# Predicted interface between a two-helix minibinder and an L,D-transpeptidase

## The starting design and how it sits

The target was an L,D-transpeptidase from Hyphomicrobiales, possibly one domain of the full protein. Enzymes of this family cross-link peptidoglycan in bacterial cell walls. The binder was a 65-residue minibinder. Every structure and every effect on binding reported here came from a structure prediction model. They are reasonable estimates, not measurements.

Target sequence: MKRRAFLLLPLLAVAFKAEAAKFGPWDGDEAPGTVVIITSDHTLHYIDDYGTRISYPIAVGREGAQWTGVTTVTHKRKNPDWRPTPNMRAKDPSLPSIVKAGPHNPLGTRAIYLAEGYLRIHGTNSPRSIGKDASSGCYRMYNDDVEELFEMVSPGAEVIVLP

Starting design: MSRKRELREAVRALFEAYLEQNGDSERSRIMAYIMSRYLHYLFEAARGSRSVAELAAEVARRYLP

Predicted complex (target, then binder):
């Protein structure tokens, strides 16, 4: 028997690292409307008014670009233009000053801006990066997911980022 | 504060019971989420006239027959 249990063990380990269930209960003390990001889990939780959470897989910052703390949502944009940060332009002078909204825009279809630094929760033009330490510090979501979150999250909402 | 915490605890209990009875699937979690919203609706509509336990029992009769 060449396919005894040896493939089952690695397959089970991979299966255990699949995406978190989208809906679940939440009985923590976070105020309704709060976003909780668990960096090590590559997961964003939206805490609703109903004792439940809605969870999404995300990309997070690479090692050395991960921030932990509490911040707030400042504003939101549908179909945003992308303007590279000053730090990005310093590191890569070939970056354009602006990338218009569209399928090549790295922010994807929605952007949610945070008060901390240049942090954003946004869509992506690189969906294969979701679930990885892939960004310069921002939080990437599938475009369909961030479109859902966008309709629920409000300016002033608390965003809690944990390791 | 204690009634809101009590409501969250009831939601967890009902959510877990729903998955135990119906299996843990995407569809079951959507239904448990809908059930959680219904409990919240009843809680707000009651305006404090009914206990959380009483409301949770009504929701259980509807969703956990």
């Amino acid at each position: 028997m060449k396919r005894r249990a040896f493939l089952l063990l690695p397959l089970l380990a991979v299966a255990f690292k699949a995406e978190a269930a989208k809906f679940g209960p939440w009985d923590g003390d976070e105020a309704p409307g709060t976003v909780v990001i668990i960096t090590s889990d590559h997961t964003l939780h939206y805490i609703d008014d109903y004792g439940t959470r809605i969870s999404y897989p995300i990309a997070v910052g690479r090692e050395g670009a991960q921030w932990t703390g509490v911040t707030t949502v400042t504003h939101k944009r549908k179909n945003p233009d992308w303007r590279p940060t000053p730090n990005m332009r310093a590191k890569d002078p070939s970056l354009p000053s602006i990338v218009k909204a569209g399928p090549h825009n790295p922010l994807g279809t929605r952007a949610i801006y945070l008060a901390e630094g240049y942090l954003r929760i946004h869509g992506t033009n690189s969906p294969r990066s979701i679930g990885k330490d892939a960004s310069s510090g921002c939080y990437r979501m599938y475009n369909d997911d961030v479109e859902e979150l966008f309709e629920m999250v409000s300016p002033g909402a608390e965003v809690i980022v944990l390791p | 504060m204690s009634r809101k915490r009590e409501l969250r605890e009831a939601v967890r209990a009902l959510f877990e019971a729903y998955l135990e009875q119906n299996g843990d699937s995407e569809r079951s979690r959507i239904m448990a989420y809908i059930m959680s919203r219904y409990l919240h609706y009843l809680f707000e509509a009651a305006r404090g006239s009914r206990s959380v336990a009483e409301l949770a029992a009504e929701v259980a009769r509807r969703y956990l027959p």

Two binder helices lay against the target. On helix 1, Arg5 and Arg8 paired with target Asp29, Arg12 paired with target Asp27, Val11 sat on target Gly51, and Phe15 covered target Phe23, Gly24, Pro25 and Thr52. On helix 2, Arg29 reached target Ala21 and the backbone of Phe23, though close to the like charge of target Arg53. Ile30 and Tyr33 also covered Phe23, while Arg37 and His40 met target Tyr50. This design was the first baseline, and each mutant was compared with the best design up to that point.

## Polar and charged positions on both helices

The first mutant carried Ser36→Glu on helix 2, where the serine made only slight contact with target Tyr50 and Thr52. It was a poorer predicted binder, and the baseline stayed. The glutamate's position was not predicted with confidence. A likely reason is its negative charge, placed near a loop that already holds target Asp48 and Asp49.

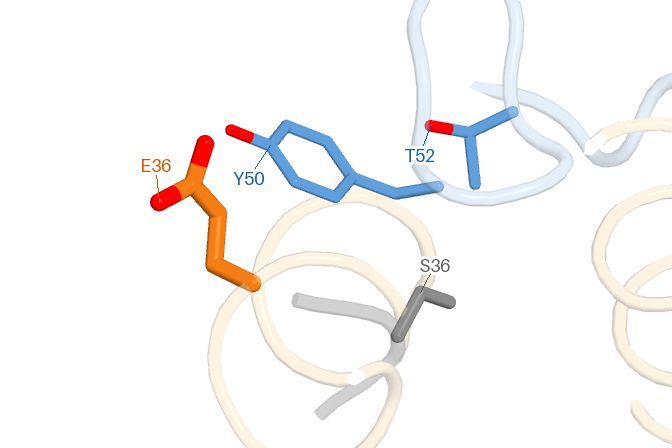
Ser36→Glu near target Tyr50 and Thr52, with the old side chain in gray, the new one in orange and the target in blue, laid onto the earlier pose. Dashes in these pictures mark polar contacts in a single prediction; the description keeps to bonds found in a majority of the models.

The next change was Arg12→Trp on helix 1. The arginine packed against target Pro25 and Asp27 and formed a salt bridge with Asp27. The mutant was expected to reduce affinity, so the baseline was kept. Tryptophan had no reliable placement, but it is uncharged and cannot replace the salt bridge, which probably mattered.

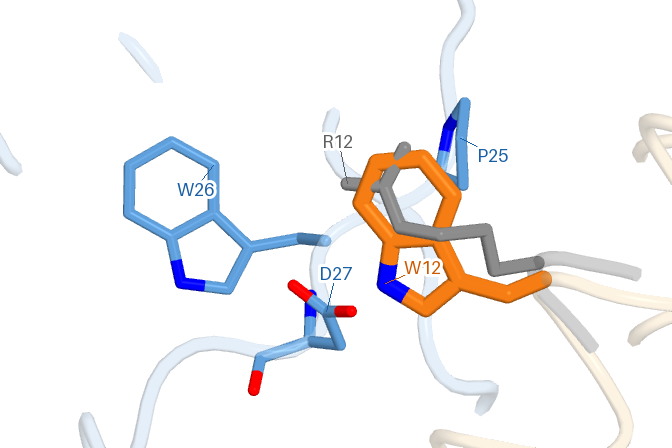
Arg12→Trp beside target Pro25, Trp26 and Asp27, laid onto the earlier pose.

Arg5→Tyr altered another helix 1 arginine, this one in a salt bridge with target Asp29. This mutant, too, was a poorer predicted binder and was not carried forward. The new side chain's pose was uncertain. Tyrosine carries no positive charge to pair with Asp29, a plausible cause of the loss.

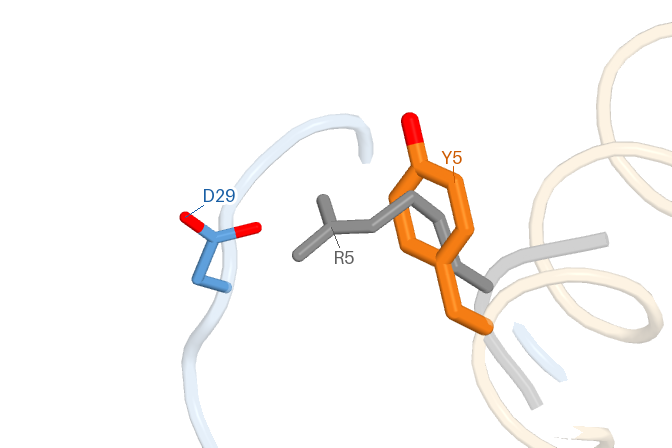
Arg5→Tyr beside target Asp29.

## Helix 2 over Phe23 and the Asp48–Tyr50 loop

Ile30→Met changed a helix 2 residue that packed on target Phe23. The mutant was a better predicted binder and became the new baseline. Met30 still packed on Phe23, and its longer, more flexible side chain may suit that ring. Elsewhere, binder Lys4 and Arg8 gained contacts with target Tyr50, while Arg5 lost its salt bridge with Asp29, so the contacts give no simple explanation.

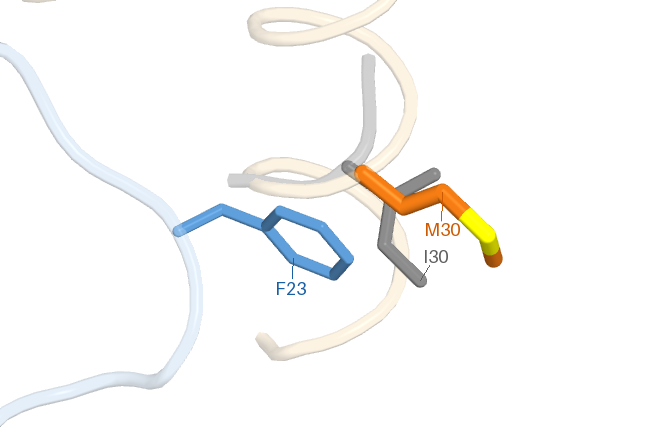
Ile30→Met against target Phe23.

A double mutant combined Tyr33→Gly and His40→Val, both on helix 2. In the baseline, Tyr33 packed on target Phe23, Asp48, Thr52 and Ile54 and hydrogen-bonded to Asp48. His40 packed on target Asp49 and hydrogen-bonded to the backbone of Tyr50. The pair was expected to reduce affinity greatly, and the baseline stood. Neither new residue was placed with confidence. Glycine has no side chain to cover the surface and valine cannot hydrogen-bond through its own, but the two effects cannot be separated.

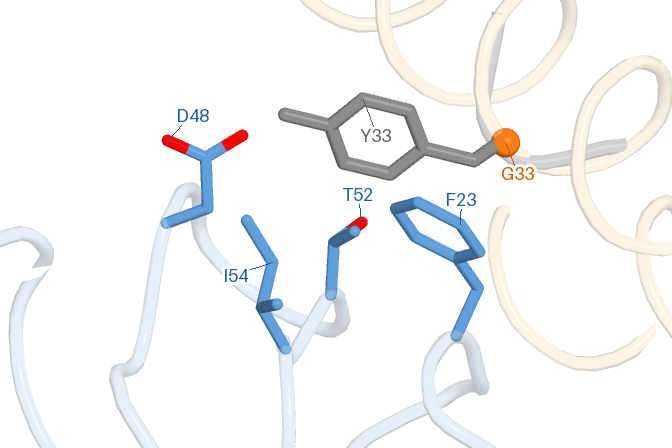
Tyr33→Gly near target Phe23, Asp48, Thr52 and Ile54, laid onto the earlier pose.

## The face of helix 1 from Arg8 to Phe15

Arg8→Asn and Val11→Gln were then made together. Arg8 formed a salt bridge with target Asp29, hydrogen-bonded to the backbone of Gly28 and packed on Gly28, Asp29, Tyr50 and Gly51; Val11 packed on Gly51. This mutant was a far poorer predicted binder and was dropped. Both new side chains lacked a dependable pose. Loss of the positive charge at position 8 and a polar group at position 11 may each have contributed, in unknown shares.

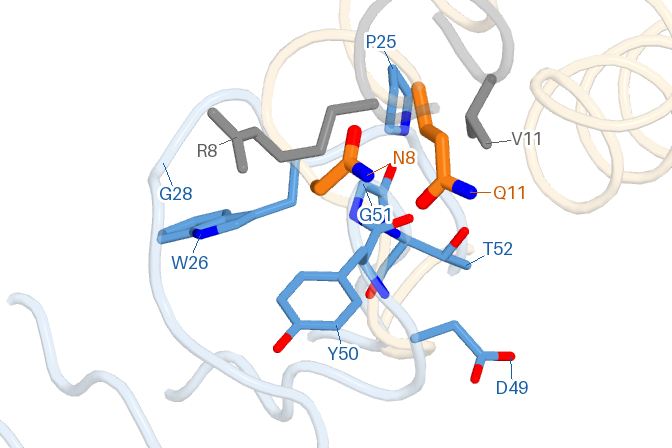
Arg8→Asn and Val11→Gln around target Pro25, Trp26, Gly28, Asp49, Tyr50, Gly51 and Thr52, laid onto the earlier pose.

Phe15→Trp, tested alone, replaced a ring packed on target Phe23, Gly24 and Pro25. The mutant was a poorer predicted binder, leaving the baseline unchanged. Trp15 touched the same three residues, but binder Tyr33 and Ser36 both lost contacts with target Thr52. The larger ring may have disturbed its neighbors in this setting.

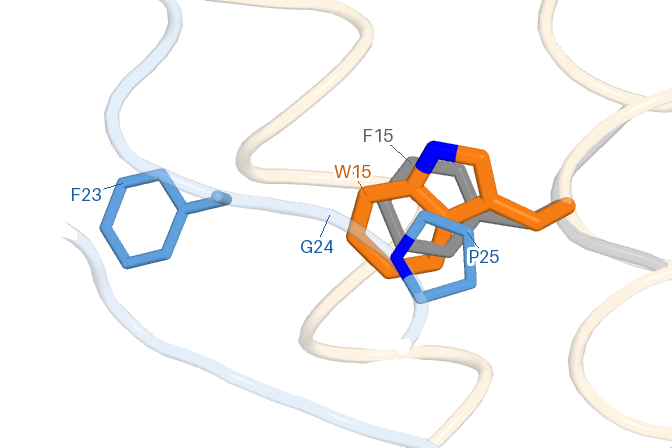
Phe15→Trp over target Phe23, Gly24 and Pro25, with the old binder laid onto the new pose.

Arg12→Glu returned to the arginine that packed on target Pro25 and paired with target Asp27. Affinity was expected to fall sharply, and the change was not kept. The glutamate's pose was not trustworthy, but a negative charge facing Asp27 would probably repel it.

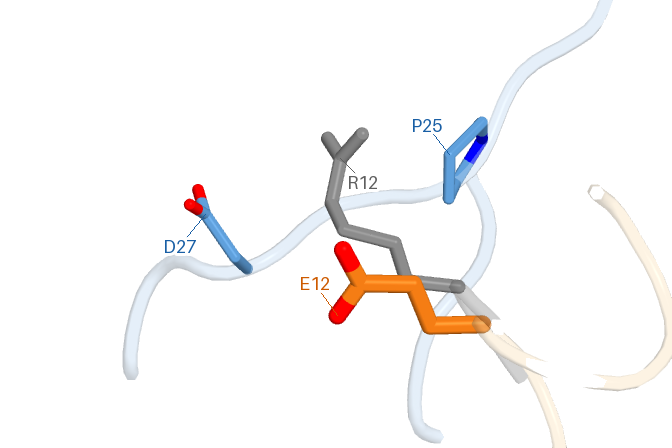
Arg12→Glu beside target Pro25 and Asp27.

## The start of helix 1 and the far end of helix 2

Another double mutant joined Lys4→Tyr on helix 1 to His40→Tyr on helix 2. Lys4 packed on and hydrogen-bonded to target Tyr50, while His40 packed on target Asp49 and hydrogen-bonded to the backbone of Tyr50. The mutant was a better predicted binder and became the baseline. Tyr4 now packed on target Ala31 and Pro32, and Tyr40 on Tyr50. Binder Leu7 also gained contacts with Tyr50 and Gly51, although Arg8 lost its salt bridge with Asp29. The added aromatic surface may have helped, but credit cannot be divided between the two changes.

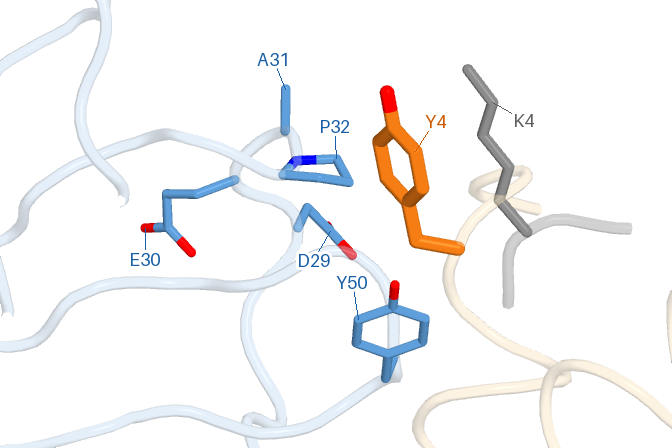
Lys4→Tyr near target Asp29, Glu30, Ala31, Pro32 and Tyr50.

Arg12→Tyr came next, with the arginine still packed on target Pro25 and paired with Asp27. The mutant was a far poorer predicted binder, and the baseline held. Tyr12 had no confident placement. As with tryptophan and glutamate here, the positive charge opposite Asp27 was gone, which is the likeliest common cause.

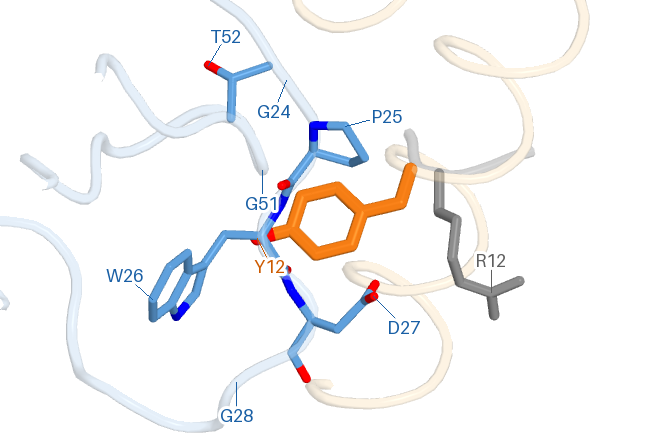
Arg12→Tyr near target Gly24, Pro25, Trp26, Asp27, Gly28, Gly51 and Thr52, laid onto the earlier pose.

Leu7→Phe and Phe15→Trp were combined on helix 1. Leu7 packed on target Tyr50 and Gly51, and Phe15 on Phe23, Gly24, Pro25 and Thr52. The pair was expected to enhance affinity and became the baseline. Phe7 packed on Tyr50, and Trp15 kept all four of the phenylalanine's contacts. Tyr4 gained a hydrogen bond to the backbone of target Asp49, and Tyr33 and Tyr40 gained packing. Since Trp15 alone had fared worse in an earlier background, its effect seems to depend on its surroundings; the aromatic ring at position 7 may be part of that.

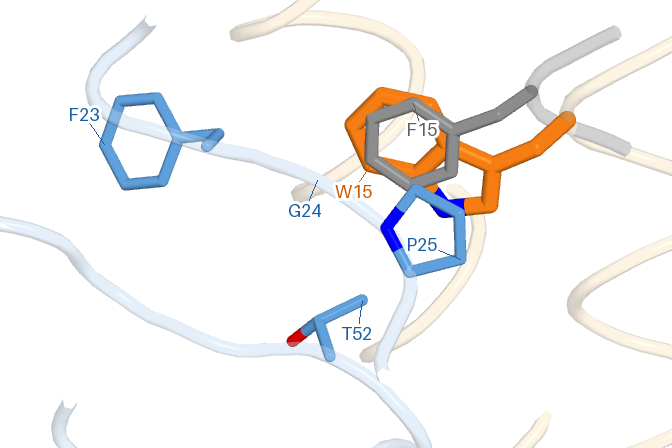
Phe15→Trp over target Phe23, Gly24, Pro25 and Thr52.

## Position 40 at the loop, and position 8 at Gly28

Tyr40→Ile removed a ring that packed on target Asp49 and Tyr50. The mutant was a far poorer predicted binder, so the baseline stayed. Isoleucine's pose was unclear. It lacks both an aromatic ring and a polar group, a reasonable explanation for the drop.

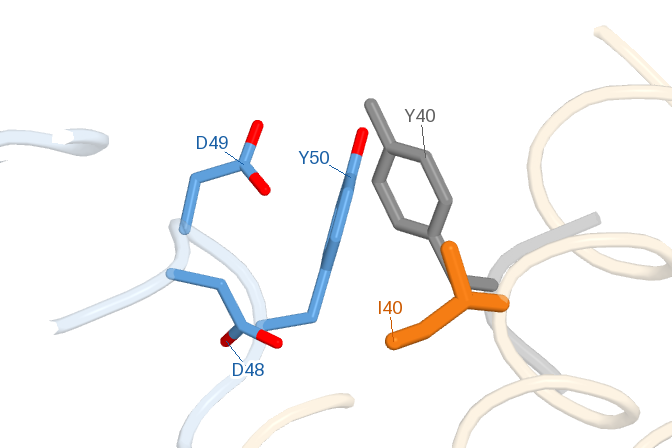
Tyr40→Ile near target Asp48, Asp49 and Tyr50.

Tyr40→His restored the starting residue at the same place, against the same two target residues. It was also expected to reduce affinity greatly and was set aside. His40 packed on Asp49 and Tyr50 and even hydrogen-bonded to the backbone of Asp49, while binder Tyr4 lost its own bond there. Its smaller ring may cover less surface, but the contacts do not account for so large a drop.

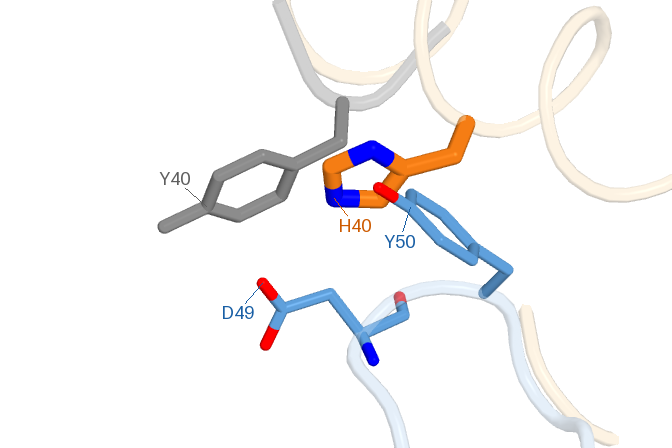
Tyr40→His at target Asp49 and Tyr50.

Arg8→Lys altered a residue that now hydrogen-bonded to the backbone of target Gly28 and Glu30. This mutant was a better predicted binder and became the baseline. Lys8 kept only the bond to Gly28, so the contacts do not explain the gain. The change did preserve a positive charge in an acidic neighborhood.

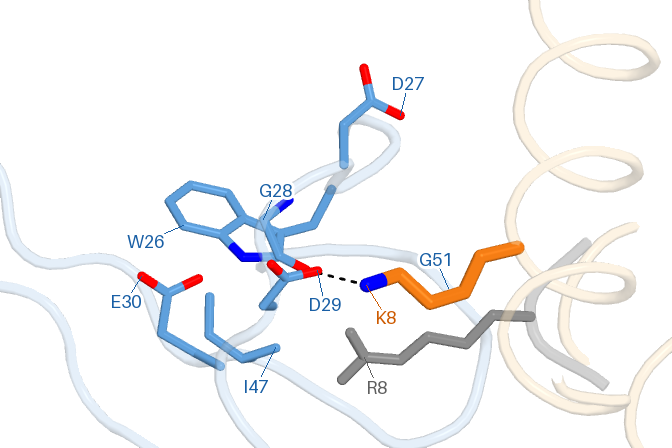
Arg8→Lys among target Trp26, Asp27, Gly28, Asp29, Glu30, Ile47 and Gly51.

## Helix 1 contacts revisited, with Met30 opposite

Arg5→Met and Val11→Leu were made together. Arg5 again formed its salt bridge with target Asp29, and Val11 packed on Gly51. The mutant was a far poorer predicted binder, and the baseline was retained. Met5 held no lasting contact, Leu11 shifted to target Pro25, and Tyr4 lost its hydrogen bond to Asp49. Loss of charge at position 5 is a likely contributor, but the share due to Leu11 is unknown.

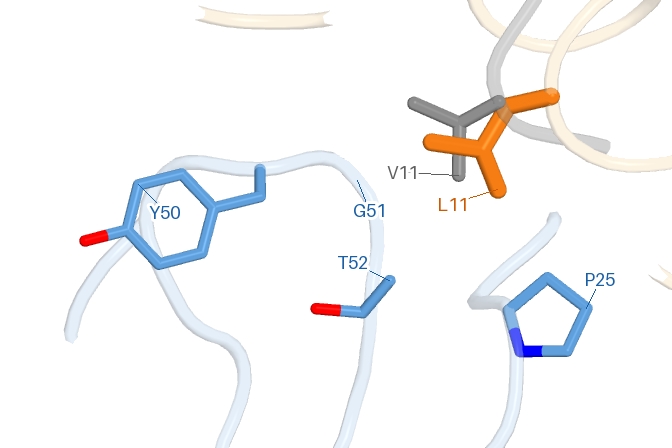
Val11→Leu near target Pro25, Tyr50, Gly51 and Thr52.

Phe7→Leu and Met30→Val formed the next pair, altering residues that packed on target Tyr50 and Phe23 respectively. Affinity was expected to drop sharply, and neither change was kept. Leu7 made only a marginal contact with target Asp49, whereas Val30 still packed on Phe23. Both new side chains are smaller, which may have reduced coverage, but their effects remain entangled.

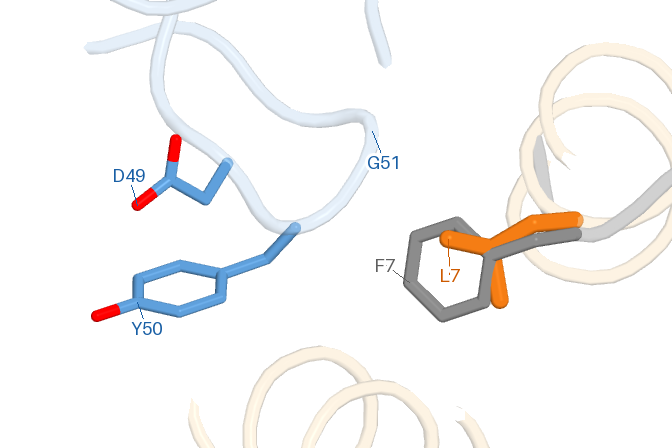
Phe7→Leu near target Asp49, Tyr50 and Gly51.

Tyr4→Ile replaced a tyrosine that packed on target Pro32 and hydrogen-bonded to the backbone of Asp49. The mutant was a poorer predicted binder, and the baseline was unchanged. Ile4 settled on no target residue consistently. Its side chain cannot form the hydrogen bond, a probable part of the loss.

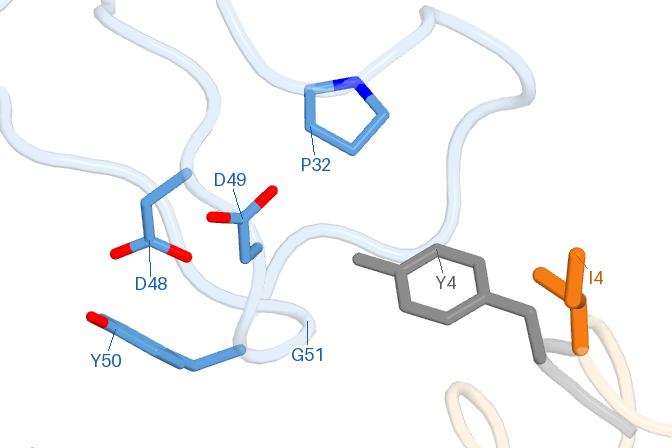
Tyr4→Ile near target Pro32, Asp48, Asp49, Tyr50 and Gly51.

## The overall best design

The best design was the Arg8→Lys mutant, which also carried Lys4→Tyr, Leu7→Phe, Phe15→Trp, Ile30→Met and His40→Tyr. It was a far better predicted binder than the starting design, with a confidently predicted interface.

Final design: MSRYREFKEAVRALWEAYLEQNGDSERSRMMAYIMSRYLYYLFEAARGSRSVAELAAEVARRYLP

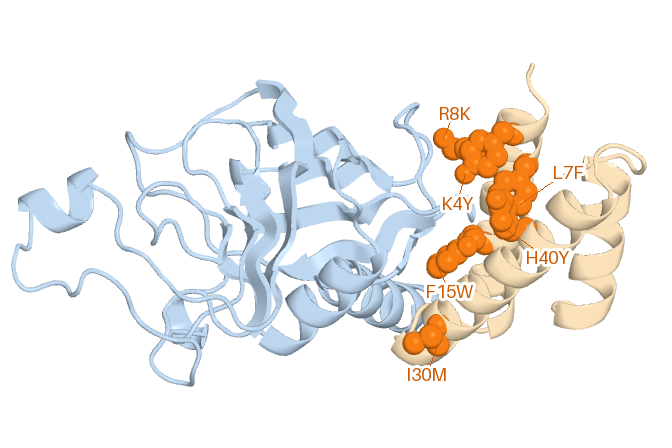
The whole final complex, with the target in pale blue, the binder in pale orange and the side chains that differ from the start as orange spheres.

## What this target wants from a binder

The predictions favored a positive charge at three helix 1 positions facing an acidic stretch of the target. Arginine at binder position 12, opposite target Asp27, had the clearest support: tryptophan, tyrosine and glutamate all fared worse. Arginine at position 5, opposite Asp29, was also favored, though its salt bridge came and went between models. At position 8, lysine was preferred to arginine, and asparagine did badly only alongside another change.

Around target Tyr50 and Asp49, the predictions favored aromatic side chains. Tyrosine at position 40 outdid isoleucine and histidine, and tyrosine at position 4 outdid isoleucine. Phenylalanine at position 7 was supported only by paired changes. Over target Phe23, methionine at position 30 was preferred to isoleucine, and a broad aromatic residue at position 15 suited the surface, with tryptophan favored only in company with Phe7. Tyr33 and Val11 looked worth keeping, but they were altered only in pairs.

The changes to avoid, by these predictions, were negative charge at positions 12 and 36, loss of positive charge at positions 5 and 12, and loss of the tyrosines at positions 4 and 40.